The target was a halobacterial output domain-containing protein from Halobacteria. Its binding site combined a helical stretch, the edge of a neighbouring strand and the loops around them. The binder was an 84-residue minibinder.

Target sequence: MSSSMAESILSRIADHEGVEPETLDPPLYRVIDPEALEELFRDTTGRVAFSYHGYDVTVDDEGFVVVADGREE

Starting binder: SAFSKKTLRLLKRLLVFAFRNFPGFASEAGKGGFEVELDDFSLIIRGKNVEASDKEKALEFLESIKDEISEEVYERYKKAIEAQ

Modelled complex:
């Protein structure tokens, strides 16, 4: 919860589902270490993609978050 | 083409975390995935498929986390990387 990247991921998915970010289950930190993502991108150009809550999530070194439905919505 | 010690440690945290929290995405039945692309290295794990731009580096990562994952997962991904 102390990570701005985590907040961005949660907000994008919550907006997609029409819910509040706090209601997403499981919590993001059970799936990916958001602090590790932020630290990695402080010194490194690149991107990481993973699956969360049925979505394909991509984040990059500029903090940009892309969310795509991994299946028909 | 070697990662800095810091970068390697962070990648290991990300991969171990994904494998421990979503062991199903490492199986044939799993549909989730994990992808990382950096300047000189990429690793894509999706279900039973593994693609790595540098097989030796990918195997080195797998070895470094073998104590954090099951032997079954380790052998599966090792074979997949070597078969590319």

Every structure and effect described here came from a computational prediction, and none was confirmed by experiment.

At the start, the binder's first helix laid Leu10, Leu14 and Phe17 against a patch that included target Ile32, Ala36, Leu37 and Leu40, while its Lys6 and Arg13 paired with acidic target residues. The binder's first strand, from Gly33 to Leu38, ran beside the target's, making backbone hydrogen bonds to Arg47, Ala49 and Ser51. Each mutant was built on the running best and compared with it.

The first mutant combined R13I, L14W and F22L, and its predicted grip on the target loosened sharply. Binder Arg13 had formed salt bridges with target Asp33 and Glu39, Leu14 had nestled against target Ile32, Ala36 and Leu37, and Phe22 had only brushed the surface. The mutant could not be placed reliably, so lost charge pairing and a crowding tryptophan were only plausible causes.

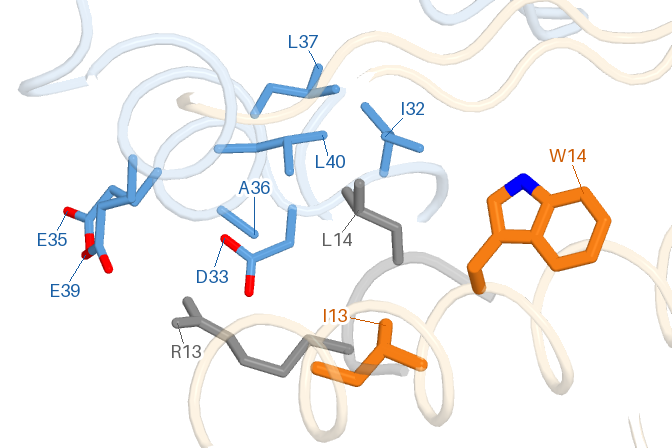
R13I and L14W laid onto the earlier pose near target Asp33, Ala36, Leu37 and Glu39, with old side chains gray, new ones orange and target residues blue. Here and below, any dashes link polar atoms that lie close in one sampled model; some don't hold up in repeat predictions, and the text doesn't count them.

With L10K, L14R and F17M, predicted engagement with the target faded badly. No dependable binding arrangement emerged. The binder's two leucines had covered target Ala36, Leu37 and Leu40, and Phe17 had lain along target residues 29 to 33. Charged side chains are costly to bury, which may have spoiled this hydrophobic face.

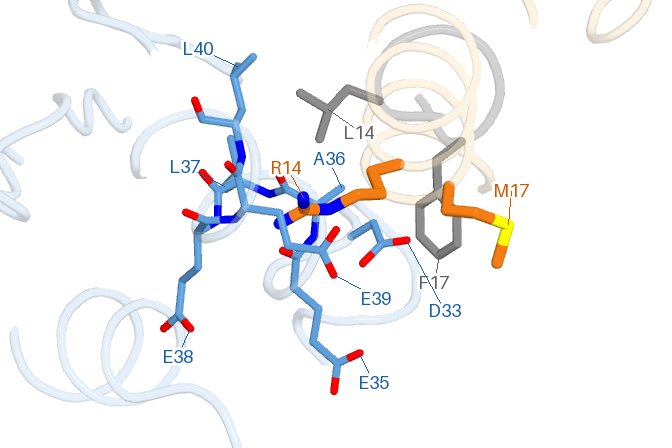
L14R and F17M laid onto the earlier pose, beside target Asp33, Ala36, Leu37 and Leu40.

With L14W and G33F, the binder's predicted affinity fell. Its position on the target became uncertain, leaving no trustworthy picture of the contacts that Leu14 had made with the target helix or Gly33 with target Ser51. Both edits added bulk, and this mutant alone could not separate their effects.

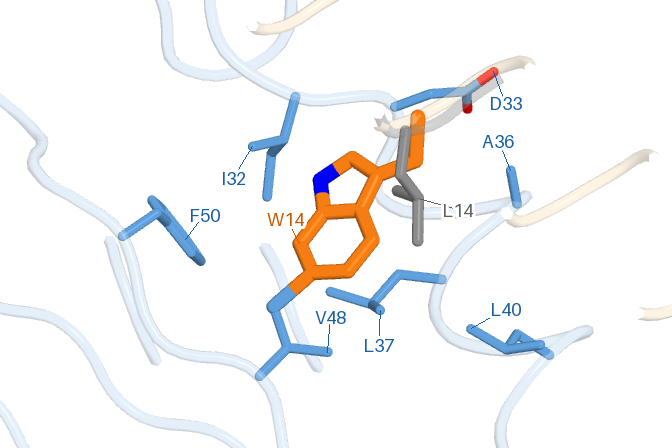
L14W among target Ile32, Ala36, Leu37, Leu40 and Phe50.

Following E28M and E35S, the binder was predicted to bind more strongly, and this mutant became the running best. Binder position 28, in a loop, made no lasting contact either way. Ser35 kept the backbone hydrogen bond to target Ala49 but gave up the glutamate's packing there and its salt bridge to target Arg47. The contacts did not explain the gain, though that salt bridge appeared dispensable.

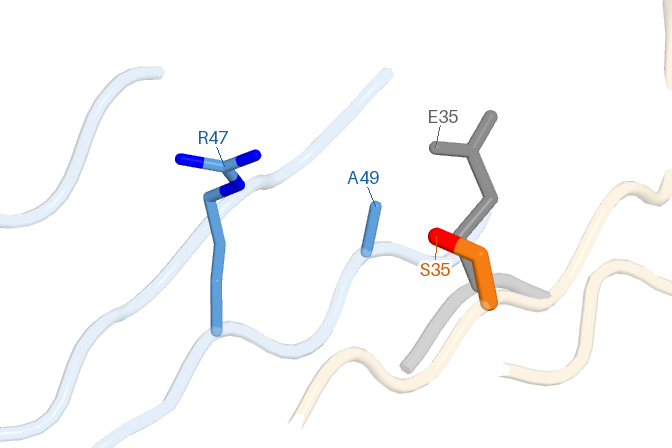
E35S beside target Arg47 and Ala49.

The modelled grip of the L11I and R13M mutant loosened greatly. Binder Leu11 had only grazed target Leu40, whereas Arg13 had paired with target Asp33 and rested on Ala36. No clear complex was predicted. Methionine retains much of arginine's length without its charge, so the missing salt bridge was the likelier culprit.

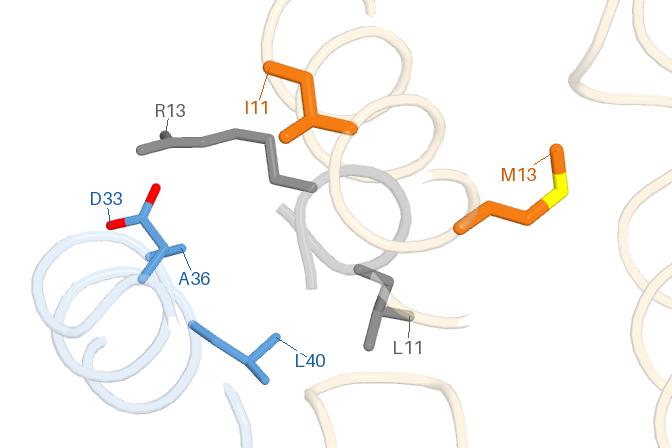
R13M and L11I laid onto the earlier pose, near target Asp33, Ala36 and Leu40.

For R9P with V73I, computed engagement faded. Neither binder position held onto the target before or after, although Thr7 gained contact with target Leu40 and Phe22 with target Val31. Proline lacks the backbone NH that a helix needs, so it may have distorted the binding helix without touching the target itself.

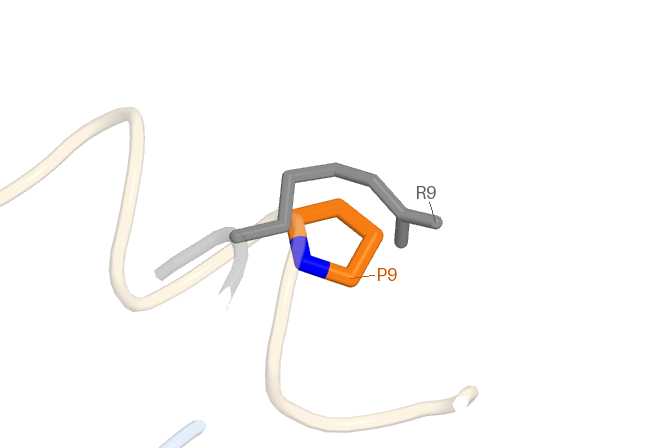
R9P, with no target residue close enough to be drawn.

With L11I and F17A, predicted affinity rose substantially, and both edits entered the running best. Binder Ile11 skimmed target Leu40 just as leucine had. Phe17 had spread over target Arg30, Val31 and Ile32; Ala17 touched only Ile32, while Asn21 gained contact with Val31 and Leu14 lost its own with Ile32. The smaller side chain may have let the helix sit more comfortably, although neither edit was tested alone. The result also strengthened the suspicion that R13M had sunk the earlier mutant containing L11I.

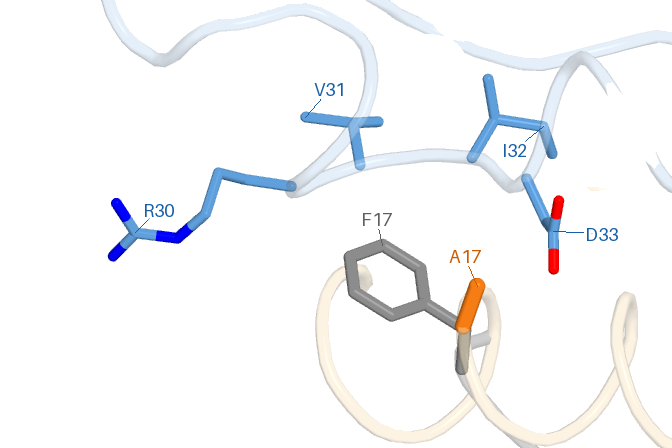
F17A facing target Arg30, Val31, Ile32 and Asp33.

Following M28Q, G33F and S35I, the binder was expected to bind more strongly, and all three edits joined the running best. Binder Gln28 added a hydrogen bond to target Ser51. Phe33 preserved the glycine's backbone bonds to Ser51 and laid its ring against target Ala49, Phe50, Ser51 and Asp56, while Ile35 kept the backbone bond to Ala49. Covering more of the target's strand plausibly helped, and in hindsight tryptophan looked the likelier problem in the L14W and G33F pair.

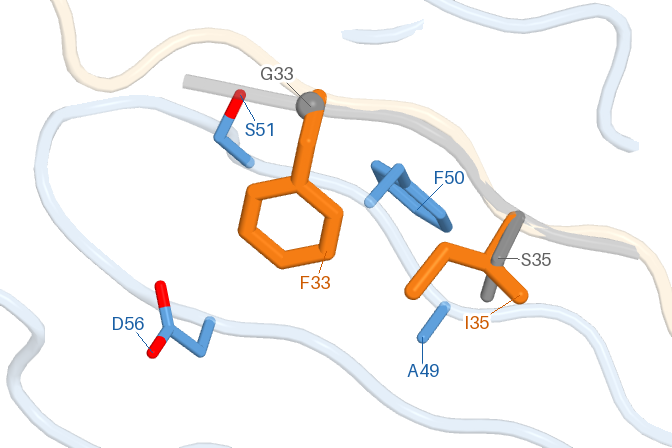
G33F and S35I alongside target Ala49, Phe50, Ser51 and Asp56.

The predicted grip of the L14F and F22W mutant slackened markedly. Binder Phe14 contacted target Ile32 and Phe50 in place of Ala36 and Leu37. Trp22 gave up the phenylalanine's packing against target Val31 and Phe50 and merely brushed Ser51. Binder Ala17 and Asn21 also lost their contacts, suggesting that the larger side chains had displaced the helix.

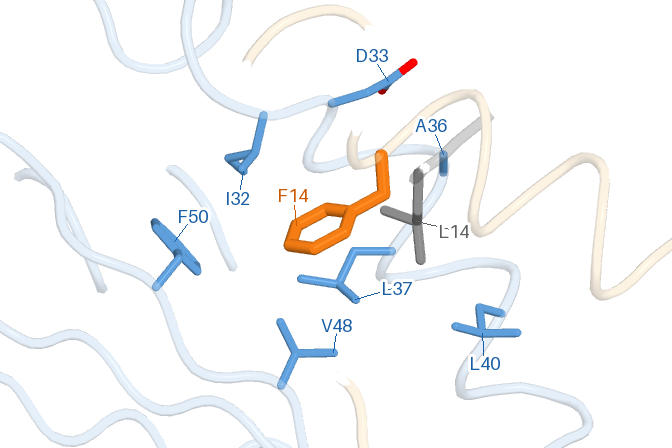
L14F surrounded by target Ile32, Ala36, Leu37, Val48 and Phe50.

With F33E and I35V, modelled engagement dropped steeply, and the binder found no convincing placement. Valine should still have allowed the backbone bond from binder position 35 to target Ala49. Glutamate was the more drastic change, removing the ring at position 33 and probably bringing a negative charge near target Asp56.

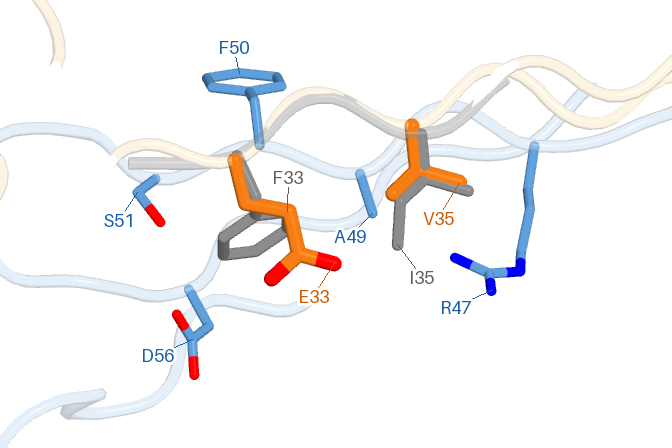
F33E and I35V beside target Arg47, Ala49, Ser51 and Asp56.

With G32E and E37G, predicted affinity fell a long way. Binder Gly32 had sat in a loop at the fringe of target Ser51, and Glu37 had held target Arg47 through both backbone and side chain. The new arrangement was too uncertain to interpret. Taking glycine out of a loop can strain it, and putting glycine into a strand can weaken its pairing, so either edit could have hurt.

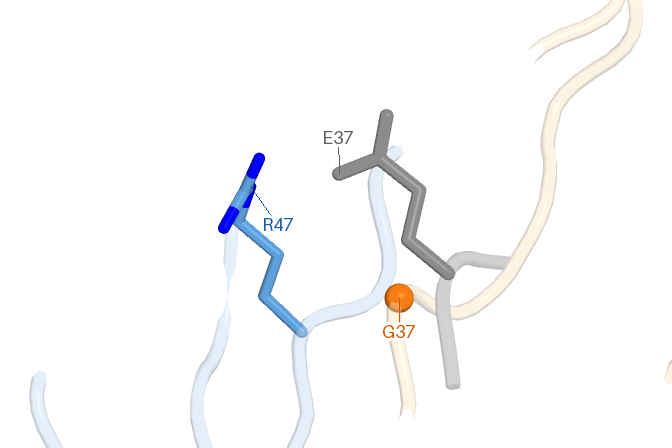
E37G next to target Arg47.

Following Q28M, F34L and L38I, the binder was predicted to bind far more weakly. Its Met28 exchanged the hydrogen bond to target Ser51 for contact with Val31, and Ile38 settled against target Leu40, Phe41 and Thr44, which leucine had only skirted. However, Leu34 scarcely reached target Ile32 and Val48, where Phe34 had fitted closely. Packing gained at the margins may not have repaid that central loss.

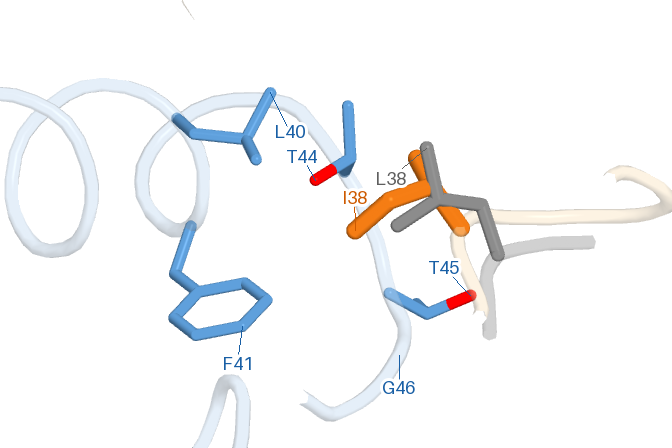
L38I near target Leu40, Phe41, Thr44, Thr45 and Gly46.

The computed grip of the K6E, F33E and E37I mutant loosened severely, leaving no credible model of the complex. Binder Lys6 had paired with target Glu39, Phe33 had lain beside target Asp56, and Glu37 had paired with target Arg47. Both new glutamates would have faced acidic residues, making repulsion a reasonable explanation alongside the lost ring.

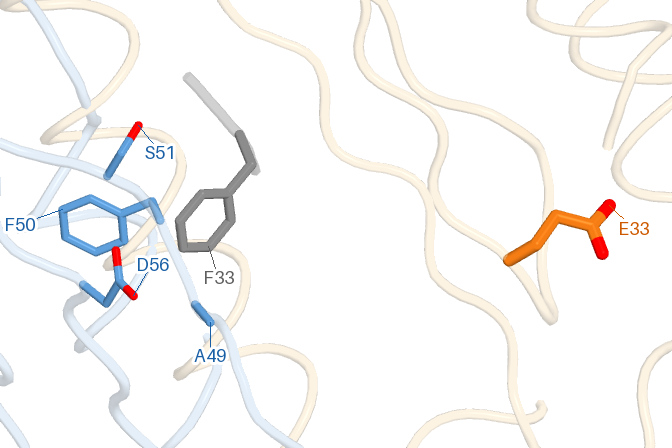
F33E laid onto the earlier pose, by target Ala49, Phe50, Ser51 and Asp56.

For I11V, F22L and F34M, predicted engagement waned considerably. Binder Val11 remained marginal to target Leu40. Leu22 kept contact with target Val31 but lost Phe50, and Met34 made only glancing contact with target Ile32 and Val48. Both replacements were hydrophobic, which suggested that the size and flat shape of the phenylalanines mattered too.

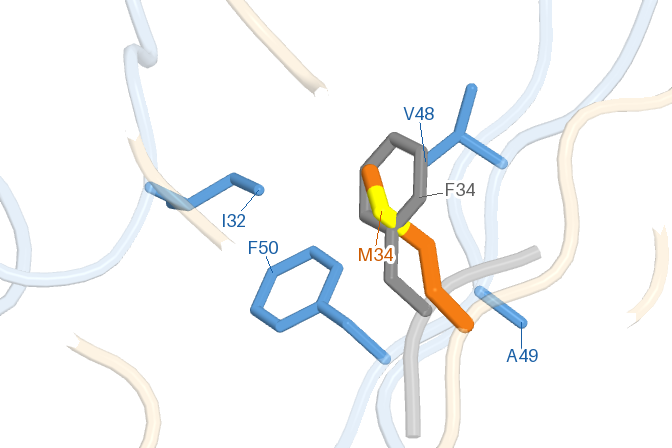
F34M facing target Ile32, Val48, Ala49 and Phe50.

With T7L and N21F, expected affinity fell heavily. Binder Leu7 stayed at the periphery of target Leu40 and Thr44, while Phe21 reached beyond target Val31 to Pro26 and Arg30. Meanwhile binder Phe34 and Val36 both lost their packing against target Val48. A new ring on the helix may have improved local contact at the strand's expense.

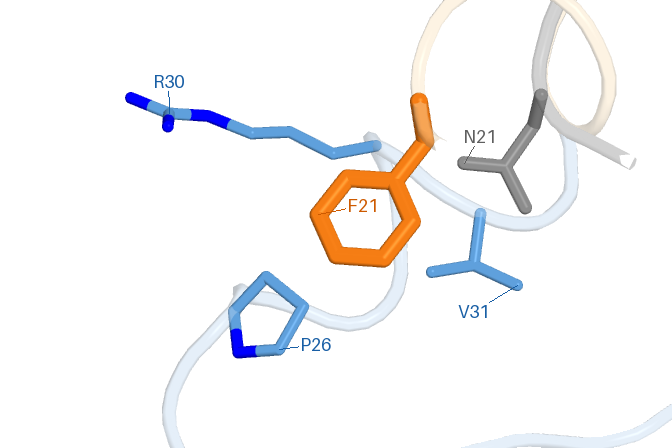
N21F beside target Pro26, Arg30 and Val31.

Following R13N and F22Y, modelled binding was much weaker. Binder Asn13, shorter and neutral, lost the salt bridge to target Asp33 and hardly reached Ala36. Tyr22 kept target Val31 and formed a hydrogen bond to Ser51, but left Phe50. The new polar contact apparently could not make up for the losses.

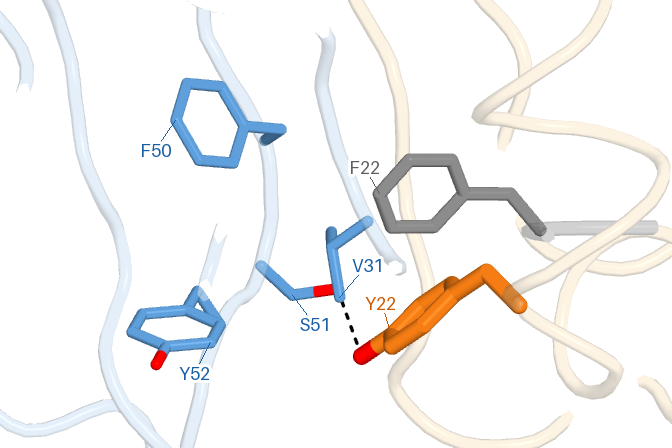
F22Y among target Val31, Phe50, Ser51 and Tyr52.

The predicted grip of the F22Y, F33W and E37Q mutant loosened drastically. Binder Trp33 retained the phenylalanine's contacts and added a hydrogen bond to target Asp56. Gln37 kept the backbone bond to target Arg47 and lay against it without a salt bridge. Tyr22 no longer held the target at all, perhaps the most damaging change, though its effect was not isolated.

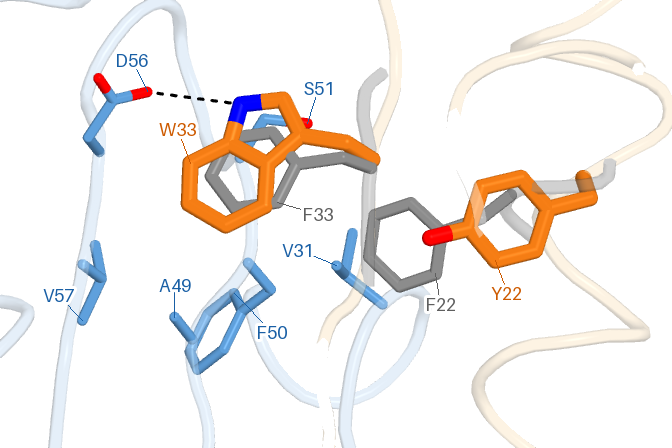
F33W and F22Y near target Val31, Phe50, Ser51 and Asp56.

With R13S and E37V, computed engagement faded sharply, and no well-defined complex remained. Neither side chain could reproduce the binder's salt bridges to target Asp33 and Arg47. Valine generally suits a strand, and every earlier mutant lacking Arg13 had also fared poorly, so suspicion fell more on the serine.

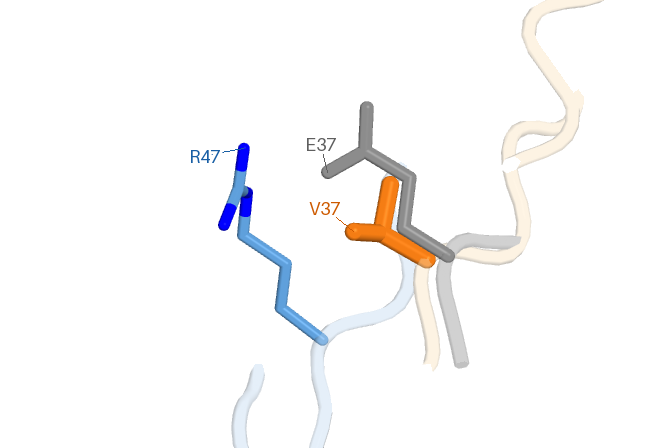
E37V next to target Arg47.

With Q28N and E37K, predicted affinity stayed about where it was, and the running best was retained. Binder Asn28 lost the hydrogen bond to target Ser51. Lys37 kept its backbone bond to target Arg47 but replaced the salt bridge with a close approach of like charges. Neither side-chain interaction therefore seemed essential, and the lost salt bridge was unlikely to explain the earlier setbacks involving position 37.

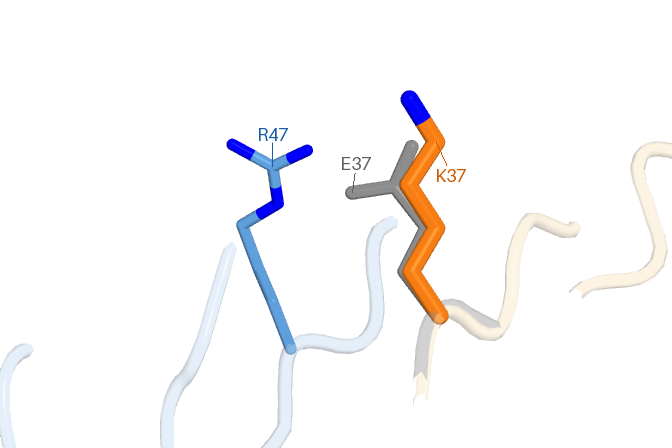
E37K next to target Arg47.

The best design overall was the one completed by M28Q, G33F and S35I. Relative to the start it carried L11I, F17A, E28Q, G33F and E35I, and it was predicted to bind far more strongly, with a confidently modelled interface.

Final binder: SAFSKKTLRLIKRLLVAAFRNFPGFASQAGKGFFIVELDDFSLIIRGKNVEASDKEKALEFLESIKDEISEEVYERYKKAIEAQ

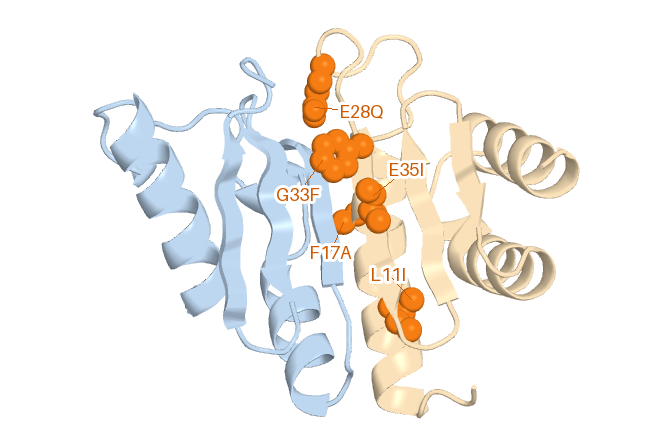
The whole final complex, with the target pale blue, the binder pale orange and side chains that differ from the start shown as orange spheres.

For this target, the predictions favored a closely fitted helix beside a paired strand, though edits always came in groups and individual preferences remained inferences. On the binder's helix, they favored leucines at 10 and 14 against target Ala36, Leu37 and Leu40, a small alanine at 17 against target Ile32, and Phe22 against target Val31 and Phe50. Arg13, opposite target Asp33, was never replaced without a large predicted loss, and Lys6 complemented target Glu39.

On the binder's strand, they favored intact backbone bonds from positions 33, 35 and 37 to target Ser51, Ala49 and Arg47, with Phe33 covering the target's strand, Phe34 against target Ile32 and Val48, and Val36 beside it. Side chains at 28, 35 and 37 appeared more forgiving, and salt bridges to target Arg47 seemed optional. The predictions disfavored mutants with aromatic bulk at 14 or 21, charge in place of the helix leucines, glutamate at 6 or 33, proline within the binding helix, or any of the substitutes tried for Phe22 and Phe34.